Student: One glutamate catches my eye on YqaH, a small protein from Bacillota. It sits on a helix, with other acidic residues close by. How does this nanobody meet it?

Target sequence: MNTNHFLKADVPIAKRKIESAEELSIMLSEALRDGDYEEAISLAGSIKVLTEDISRLANKGRLYETALKMQQQGINLTVVSRCIG

Starting nanobody: QVQLVESVGGLVQPGDSLRLSCAASGPTADKYYMAWFRQVPGKEREFVSHITLSGRAQYADSVEGRFTISRDSAKRTVYLQMNTLAPEDTAAYYCAAIPKNHYLSRYADEYDSWGQGTLVTVSS

Here is the predicted structure of the unmutated complex.
């Protein structure tokens, strides 16, 4: 599991969400094979929520990494800190 | 919001069985996934089991093969059948619920609705 793009503080929660999404994906596949389509729809919705959360955490970490790299290059962080929030 | 009421627990001997129930009530009760957690004093709430809408169950390793979760959607109730109880199963057992537009989780902090808990004691 690649976690290099998360903030250190976010790594535990990101790992939990990724593992949950993987588990639900297996359940989705099983539901489809069994013809449990209402269950499959519900599981797909849950996976969507998890993957959106993971994406937000990844984007936060990538923005911070960019800001840190700019600071190390002497770029004015005042502008960057407004973008990170 | 959903209200959760667990059945009364009990004091049992090692090897005994006990069945817990949790009834969900409220206008949106059918829109929640349900799970069981347990807590030994001084420790965090520990995942026991959860169940999908179609009855697909998952279990903590420590209870798999001994405990069975089931649901009755007409009664809006989940059950936990606990067989072959051992002293390490002694805990307060909690029913938990999470909205269907979220996701089933093994982590207690993802659940927003909780029962008051019921004590199960397995004598040594």
């Amino acid at each position: 599991m690649n976690t290099n793009h998360f903030l250190k503080a976010d790594v535990p929660i990101a790992k939990r969400k990724i593992e949950s999404a993987e588990e639900l994906s297996i359940m989705l596949s099983e539901a489809l094979r069994d013809g449990d389509y209402e269950e499959a729809i519900s599981l797909a919705g849950s996976i969507k929520v998890l993957t959106e959360d993971i994406s937000r955490l990844a984007n936060k970490g990538r923005l911070y990494e960019t800001a840190l790299k700019m600071q190390q290059q002497g770029i004015n962080l005042t502008v960057v800190s407004r973008c990170i929030g | 919001q959903v209200q959760l009421v667990e059945s009364v627990g009990g004091l049992v001997q090692p090897g005994d069985s006990l069945r817990l129930s949790c009834a969900a009530s409220g206008p949106t009760a059918d829109k929640y996934y349900m799970a069981w957690f347990r807590q030994v004093p001084g420790k965090e709430r520990e995942f026991v089991s959860h169940i999908t809408l179609s009855g697909r169950a998952q279990y903590a390793d420590s209870v798999e093969g001994r405990f069975t979760i089931s649901r009755d959607s007409a009664k809006r109730t989940v059950y936990l059948q606990m067989n072959t109880l051992a002293p390490e199963d002694t805990a307060a057992y909690y029913c938990a619920a999470i909205p269907k537009n979220h996701y089933l989780s093994r982590y207690a902090d993802e659940y927003d609705s909780w029962g008051q808990g019921t004590l199960v004691t397995v004598s040594s």

Tutor: That is the target's E39, numbering each chain sequentially as shown. All structures and binding outcomes here are computed, not measured. In the nanobody's CDR2 loop, T52 and the backbone of S54 hydrogen-bond to E39, while R56 forms salt bridges with the target's D34 and D36. Y33 in CDR1 bonds to the target's S42, and CDR3 reaches its R16, E23, S46 and L50.

Student: Every change is on the nanobody, and each variant is compared with the best design so far, the parent. What does T52N do?

Tutor: The modelled interaction gets weaker. Threonine both bonds to the target's E39 and rests against it. Asparagine can also donate hydrogen bonds, but its shape may fit poorly, and the variant has no reliable predicted placement.

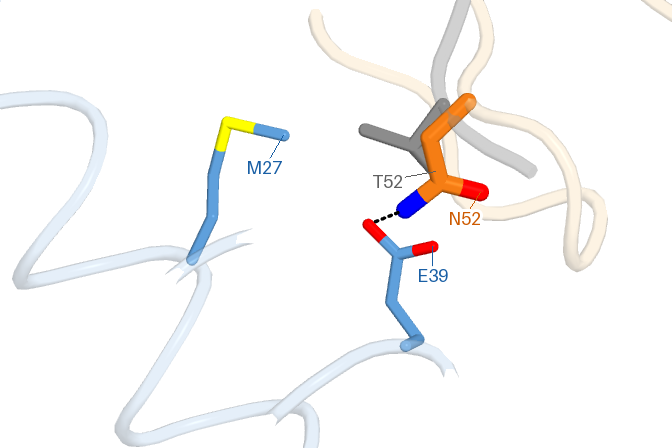
T52N near the target's M27 and E39, with the old side chain gray, the new one orange and target residues blue. Only one of the repeated predictions is pictured each time, with dashes for its possible hydrogen bonds; the description keeps to bonds found in a majority of the models.

Student: And T52N/R56L?

Tutor: Weaker again in the model, with the placement still uncertain. Leucine cannot make arginine's salt bridges to the target's D34 and D36, but T52N is a setback by itself, so leucine's share is unknown.

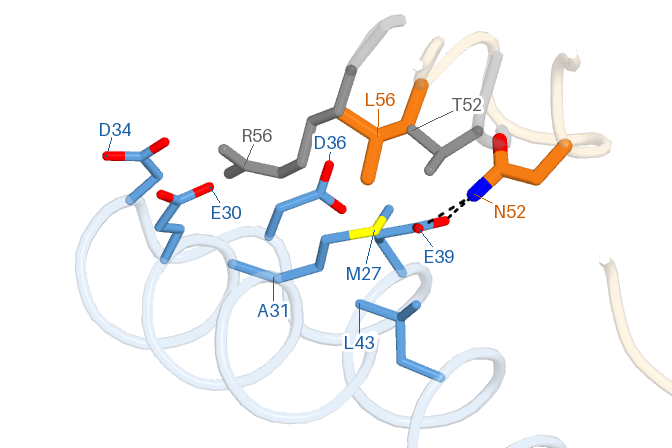
T52N/R56L beside the target's E30, D34, D36 and E39.

Student: What about L53I/Y103V?

Tutor: The modelled interaction stays about the same, so the parent remains. Position 53 only grazes the target's E39 either way. In CDR3, valine keeps tyrosine's contacts with the target's S46 and L50 and adds V49, suggesting that a smaller nonpolar group can serve this patch.

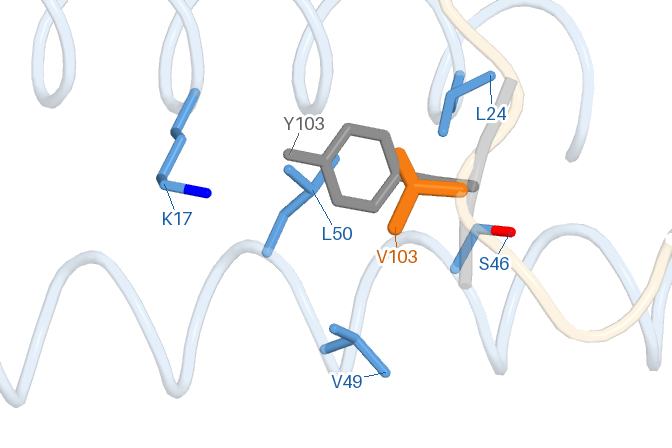
Y103V with the target's S46, V49 and L50.

Student: How does Y33F/L53S/R56F/Y107T fare?

Tutor: It weakens the modelled interaction and leaves the binding position unresolved. Gone are the Y33 hydroxyl that bonds to the target's S42, the charge at 56, and the Y107 ring lying against the target's R16. Any of these could matter.

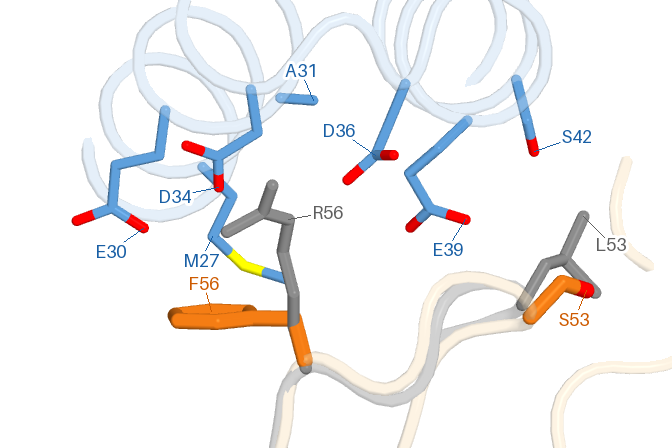
R56F and L53S, laid onto the earlier design's pose, near the target's D34, D36 and E39.

Student: Next is L53H/Q58R, both in CDR2.

Tutor: The modelled interaction gets far stronger, and this becomes the parent. Glutamine at 58 hardly reaches the target, whereas arginine lies along its M27 and forms a salt bridge with E30. A long, positively tipped side chain suits a methionine beside an acid. H53, like leucine, only brushes the target's E39, so R58 is the likelier cause, though the changes are not separated.

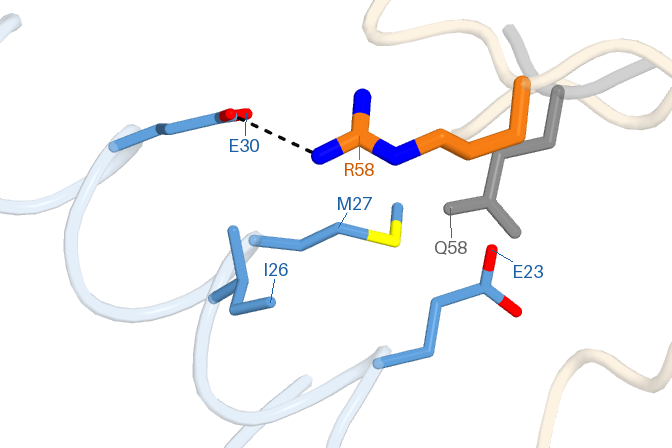
Q58R among the target's E23, I26, M27 and E30.

Student: From there, H53G/R56K/R58Y/Y107S?

Tutor: A large weakening of the modelled interaction follows, with no dependable arrangement of the complex. In this parent, R56 pairs with the target's E30, D34, D36 and E39, and R58 with E30. Replacing both arginines plausibly disrupts that network, but the other changes may contribute.

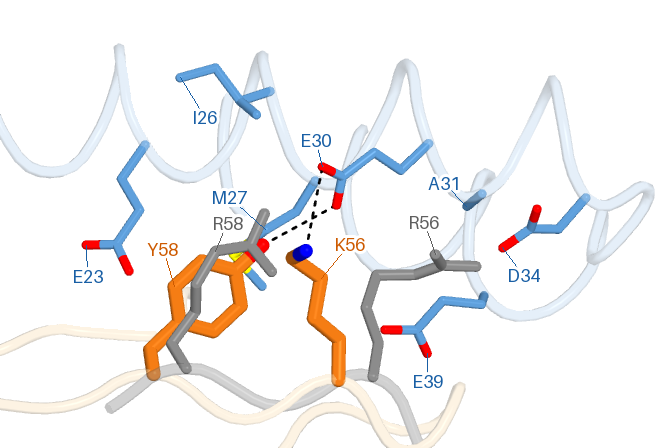
R56K and R58Y near the target's M27, E30, D34 and E39.

Student: What happens with R56D alone?

Tutor: The modelled interaction weakens. Aspartate touches the target's M27, but gives up the salt bridges and brings a negative charge close to E30. Nanobody T52 and S54 also lose hydrogen bonds to E39, though Y33 gains one. Repulsion within this acidic patch is a reasonable explanation.

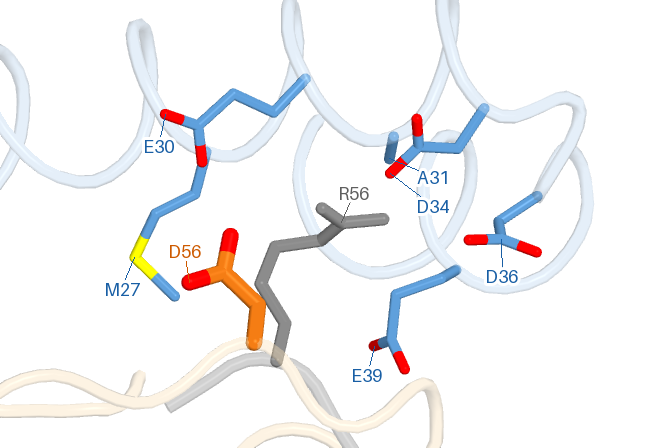
R56D facing the target's M27, E30, D34 and D36.

Student: Over in CDR3, N101H/L104V?

Tutor: This pair also gives a weaker modelled interaction. Both original residues are at the fringe of the interface. V104 now meets the target's M27, but H102 loses its backbone bond to S46, and Y103 loses the target's K17 and V49. The loop seems to settle differently, at its neighbours' expense.

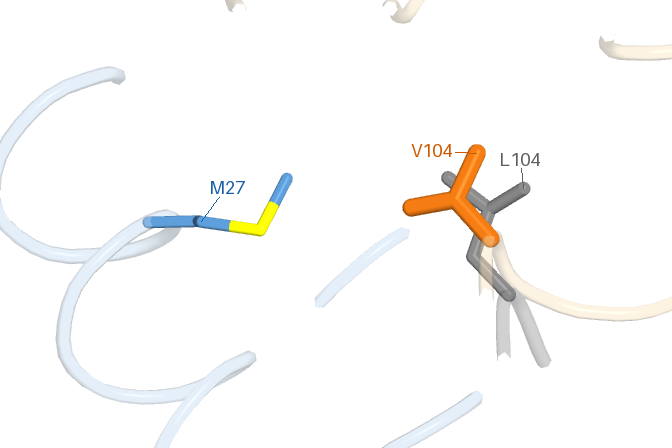
L104V beside the target's M27.

Student: And K100V in the same loop?

Tutor: There is little difference in the modelled interaction, and the parent stays. Lysine and valine both just skim the target's S42 and S46, so this charge appears to add little.

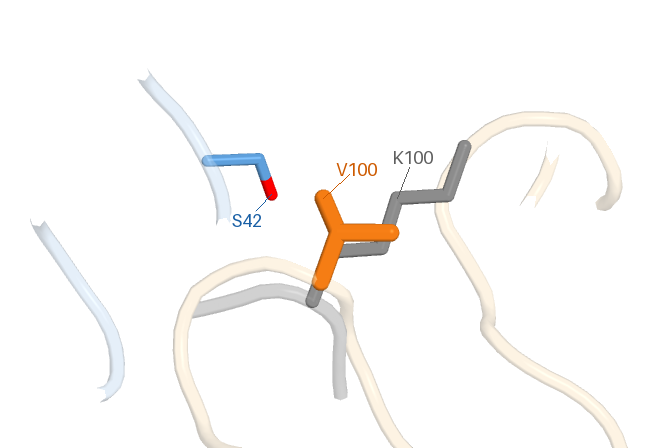
K100V near the target's S42.

Student: What does H102R do?

Tutor: It strengthens the modelled interaction and is carried forward. Either residue bonds to the target's S46 through its backbone, so the contacts don't explain the gain. Arginine's charge may suit the target's nearby D53, but no steady salt bridge appears.

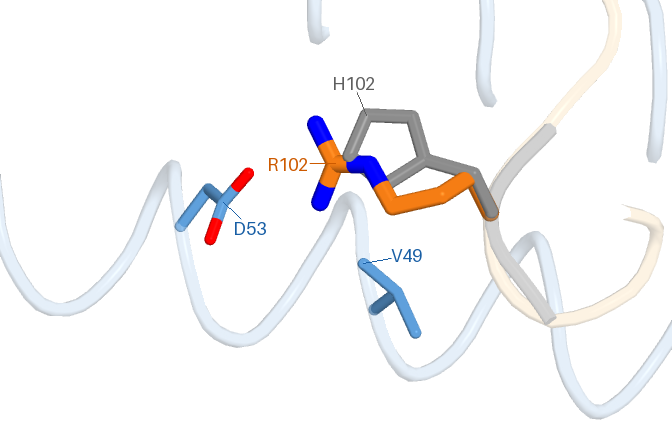
H102R with the target's V49 and D53.

Student: How about T52S/Y107S?

Tutor: The modelled interaction comes out weaker. Serine at 52 keeps the hydrogen bond to the target's E39 but loses the snug contact, perhaps for want of threonine's methyl group. S107 still touches the target's R16. Nanobody R56 lets go of E30, and new bonds from R102 and Y103 to the target's D53 apparently don't compensate.

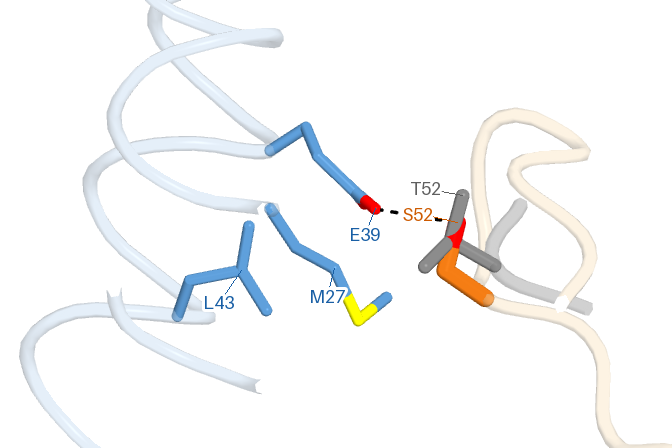
T52S near the target's M27, E39 and L43.

Student: And Y103S/L104Y?

Tutor: Much weaker in the model, which offers no trustworthy placement. Y103 bonds to the target's K17 and covers S46, V49 and L50. Serine may be too small and polar for a patch where valine was tolerated, or the bulkier residue at 104 may crowd the loop.

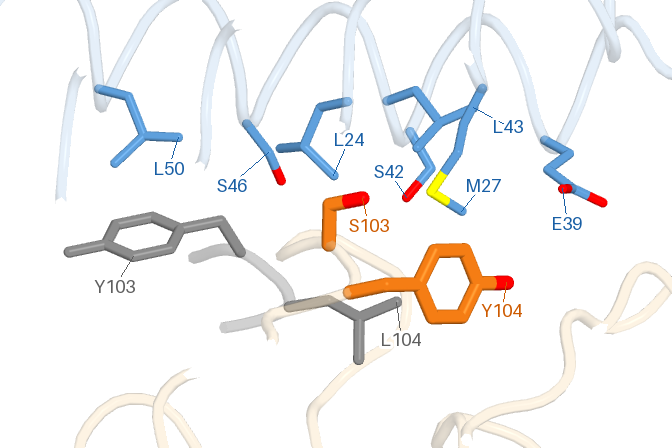
Y103S/L104Y near the target's L24, M27, S46 and L50.

Student: What comes of S54H/P99S/K100V/E110D?

Tutor: A stronger modelled interaction, making this the new parent. H54 keeps the backbone bond to the target's E39, adds a hydrogen bond to D36, and lies against D36, E38 and E39. Its ring covers more of this acidic corner than serine does. S99 and V100 hardly engage the target, and D110 drops glutamate's salt bridges to R16 and K17. Nanobody Y107 gains a bond to E19, while Y33 loses its bond to S42. H54 is the plausible contributor, but it isn't isolated.

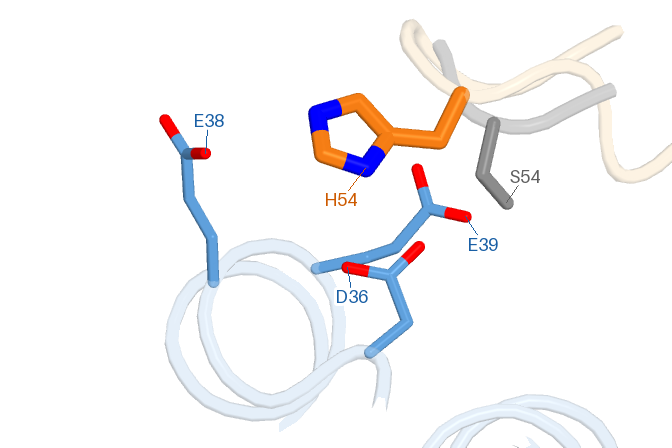
S54H beside the target's D36, E38 and E39.

Student: On that parent, Y33D/R106S?

Tutor: The modelled interaction becomes far weaker. Serine at 106 hydrogen-bonds to the target's E23, but lacks arginine's salt bridge and close packing. D33 makes no lasting contact and adds negative charge near an acidic surface. Nanobody H54 also loses the target's D36. Either change could be responsible.

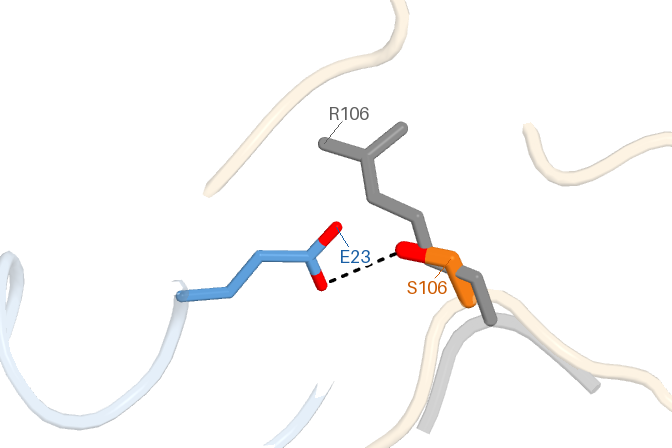
R106S next to the target's E23.

Student: What about R56K by itself?

Tutor: It weakens the modelled interaction sharply, despite keeping the charge. Arginine pairs with the target's D34, D36 and E39, whereas lysine pairs with E30 and D34. Nanobody H54 loses its hold on D36 and its backbone bond to E39. Arginine's broad guanidinium group probably organizes this cluster in a way lysine's compact tip cannot.

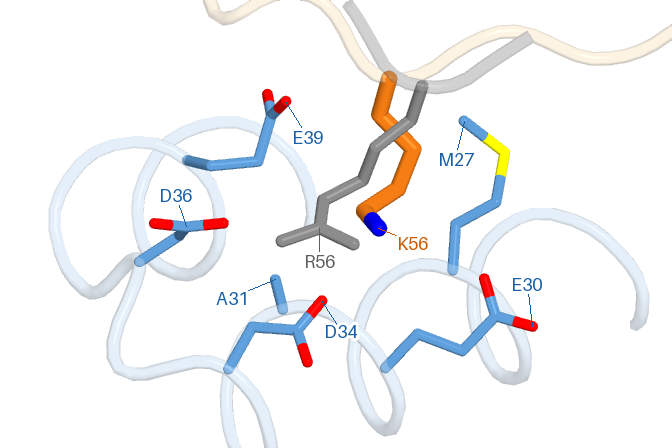
R56K among the target's E30, D34, D36 and E39.

Student: Then T52S/H54S/A57T/R58K?

Tutor: Here too the modelled interaction is much weaker. S52 no longer nestles against the target's E39, S54 gives up D36 and E38, and K58 keeps M27 but misses the salt bridge to E30. Position 57 has no regular contact either way. Substitutions that look mild may add up to a looser fit.

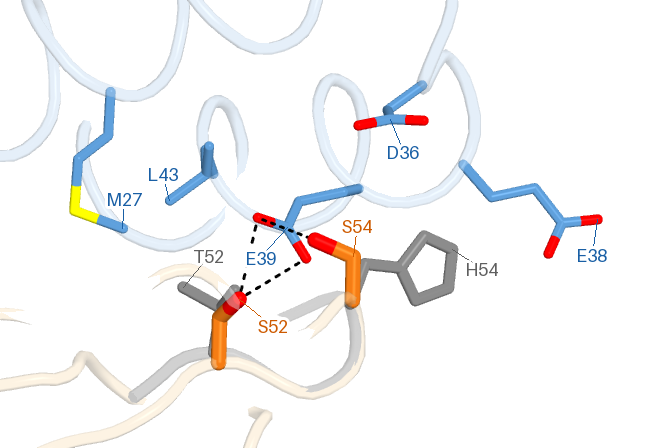
H54S and T52S near the target's D36, E38 and E39.

Student: How does Y33S/H54E/S105T/R106Q turn out?

Tutor: The modelled interaction weakens greatly, and the binding position is uncertain. E54 would put an acid beside the target's D36, E38 and E39, while Q106 removes the charge that pairs with E23. Those are likelier culprits than the changes at 33 and 105, where contact in the parent is faint.

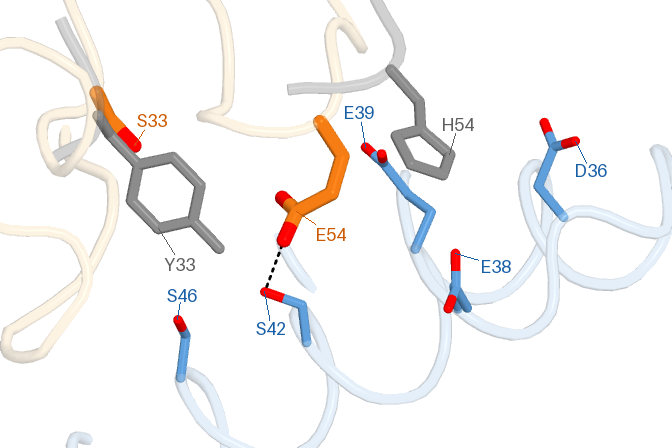
H54E and Y33S with the target's D36, E38, E39 and S42.

Student: And N101H on its own?

Tutor: The modelled interaction is essentially unchanged, so it isn't kept. Both residues merely graze the target's V49. This hints that L104V drove the loss when the two were paired, although that was on a different parent.

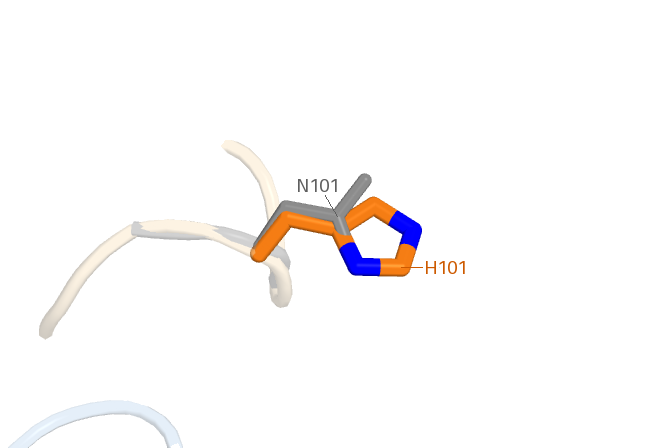
N101H, with no target residue close enough to be drawn.

Student: What about R58L/D109F?

Tutor: The result is a far weaker modelled interaction. Leucine at 58 loses the target's M27 and the salt bridge to E30. Phenylalanine at 109 rests against the target's R16 but cannot pair with its charge as aspartate does. Nanobody H54 loses D36 as well. Nonpolar groups seem poor substitutes for these charges, though the two effects can't be separated.

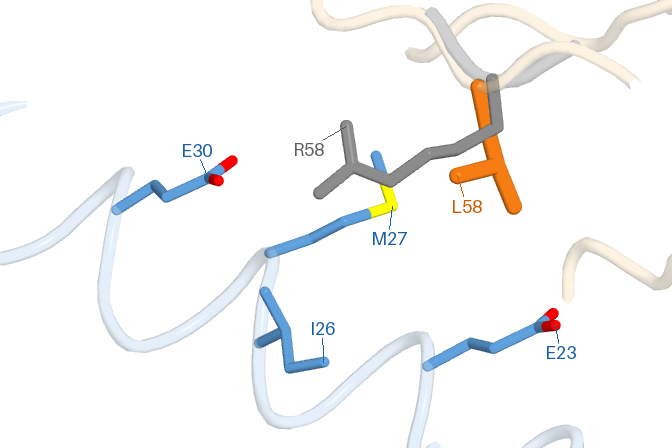
R58L near the target's E23, M27 and E30.

Student: So which design is best overall?

Tutor: The one carrying L53H/S54H/Q58R/P99S/K100V/H102R/E110D. Its modelled interaction is far stronger than the starting design's, and its interface is predicted with confidence.

Final nanobody: QVQLVESVGGLVQPGDSLRLSCAASGPTADKYYMAWFRQVPGKEREFVSHITHHGRARYADSVEGRFTISRDSAKRTVYLQMNTLAPEDTAAYYCAAISVNRYLSRYADDYDSWGQGTLVTVSS

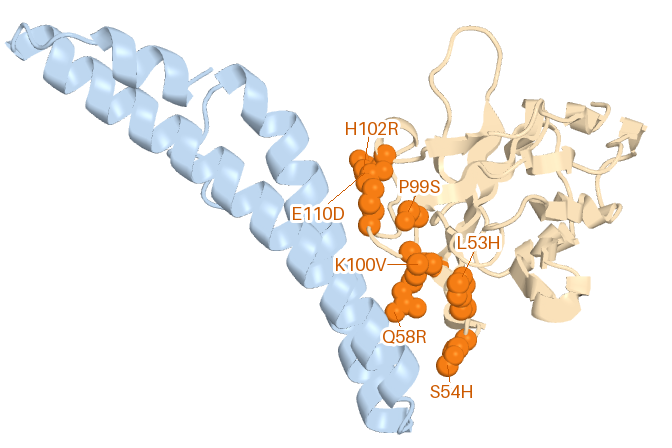
The whole final complex, with the target pale blue, the nanobody pale orange and side chains that differ from the start as orange spheres.

Student: What does this target want from a binder?

Tutor: The predictions favor a CDR2 shaped to the target's acidic cluster: threonine at 52 against E39, histidine at 54 over D36 and E38, arginine at 56 pairing with D34, D36 and E39, and arginine at 58 crossing M27 to E30. In CDR3 they favor arginine at 102 and at 106, the latter pairing with the target's E23, and tyrosine or perhaps valine at 103 over V49 and L50. The target's basic R16 is met by tyrosine at 107 and aspartate at 109.

Single changes give the clearest support for T52, R56 and R102 on the nanobody; the other preferences rest on combined changes. Positions 100 and 101 look tolerant. The predictions argue against acids facing the acidic cluster, against trading the interface's salt bridges for nonpolar contacts, and against assuming that lysine can stand in for arginine.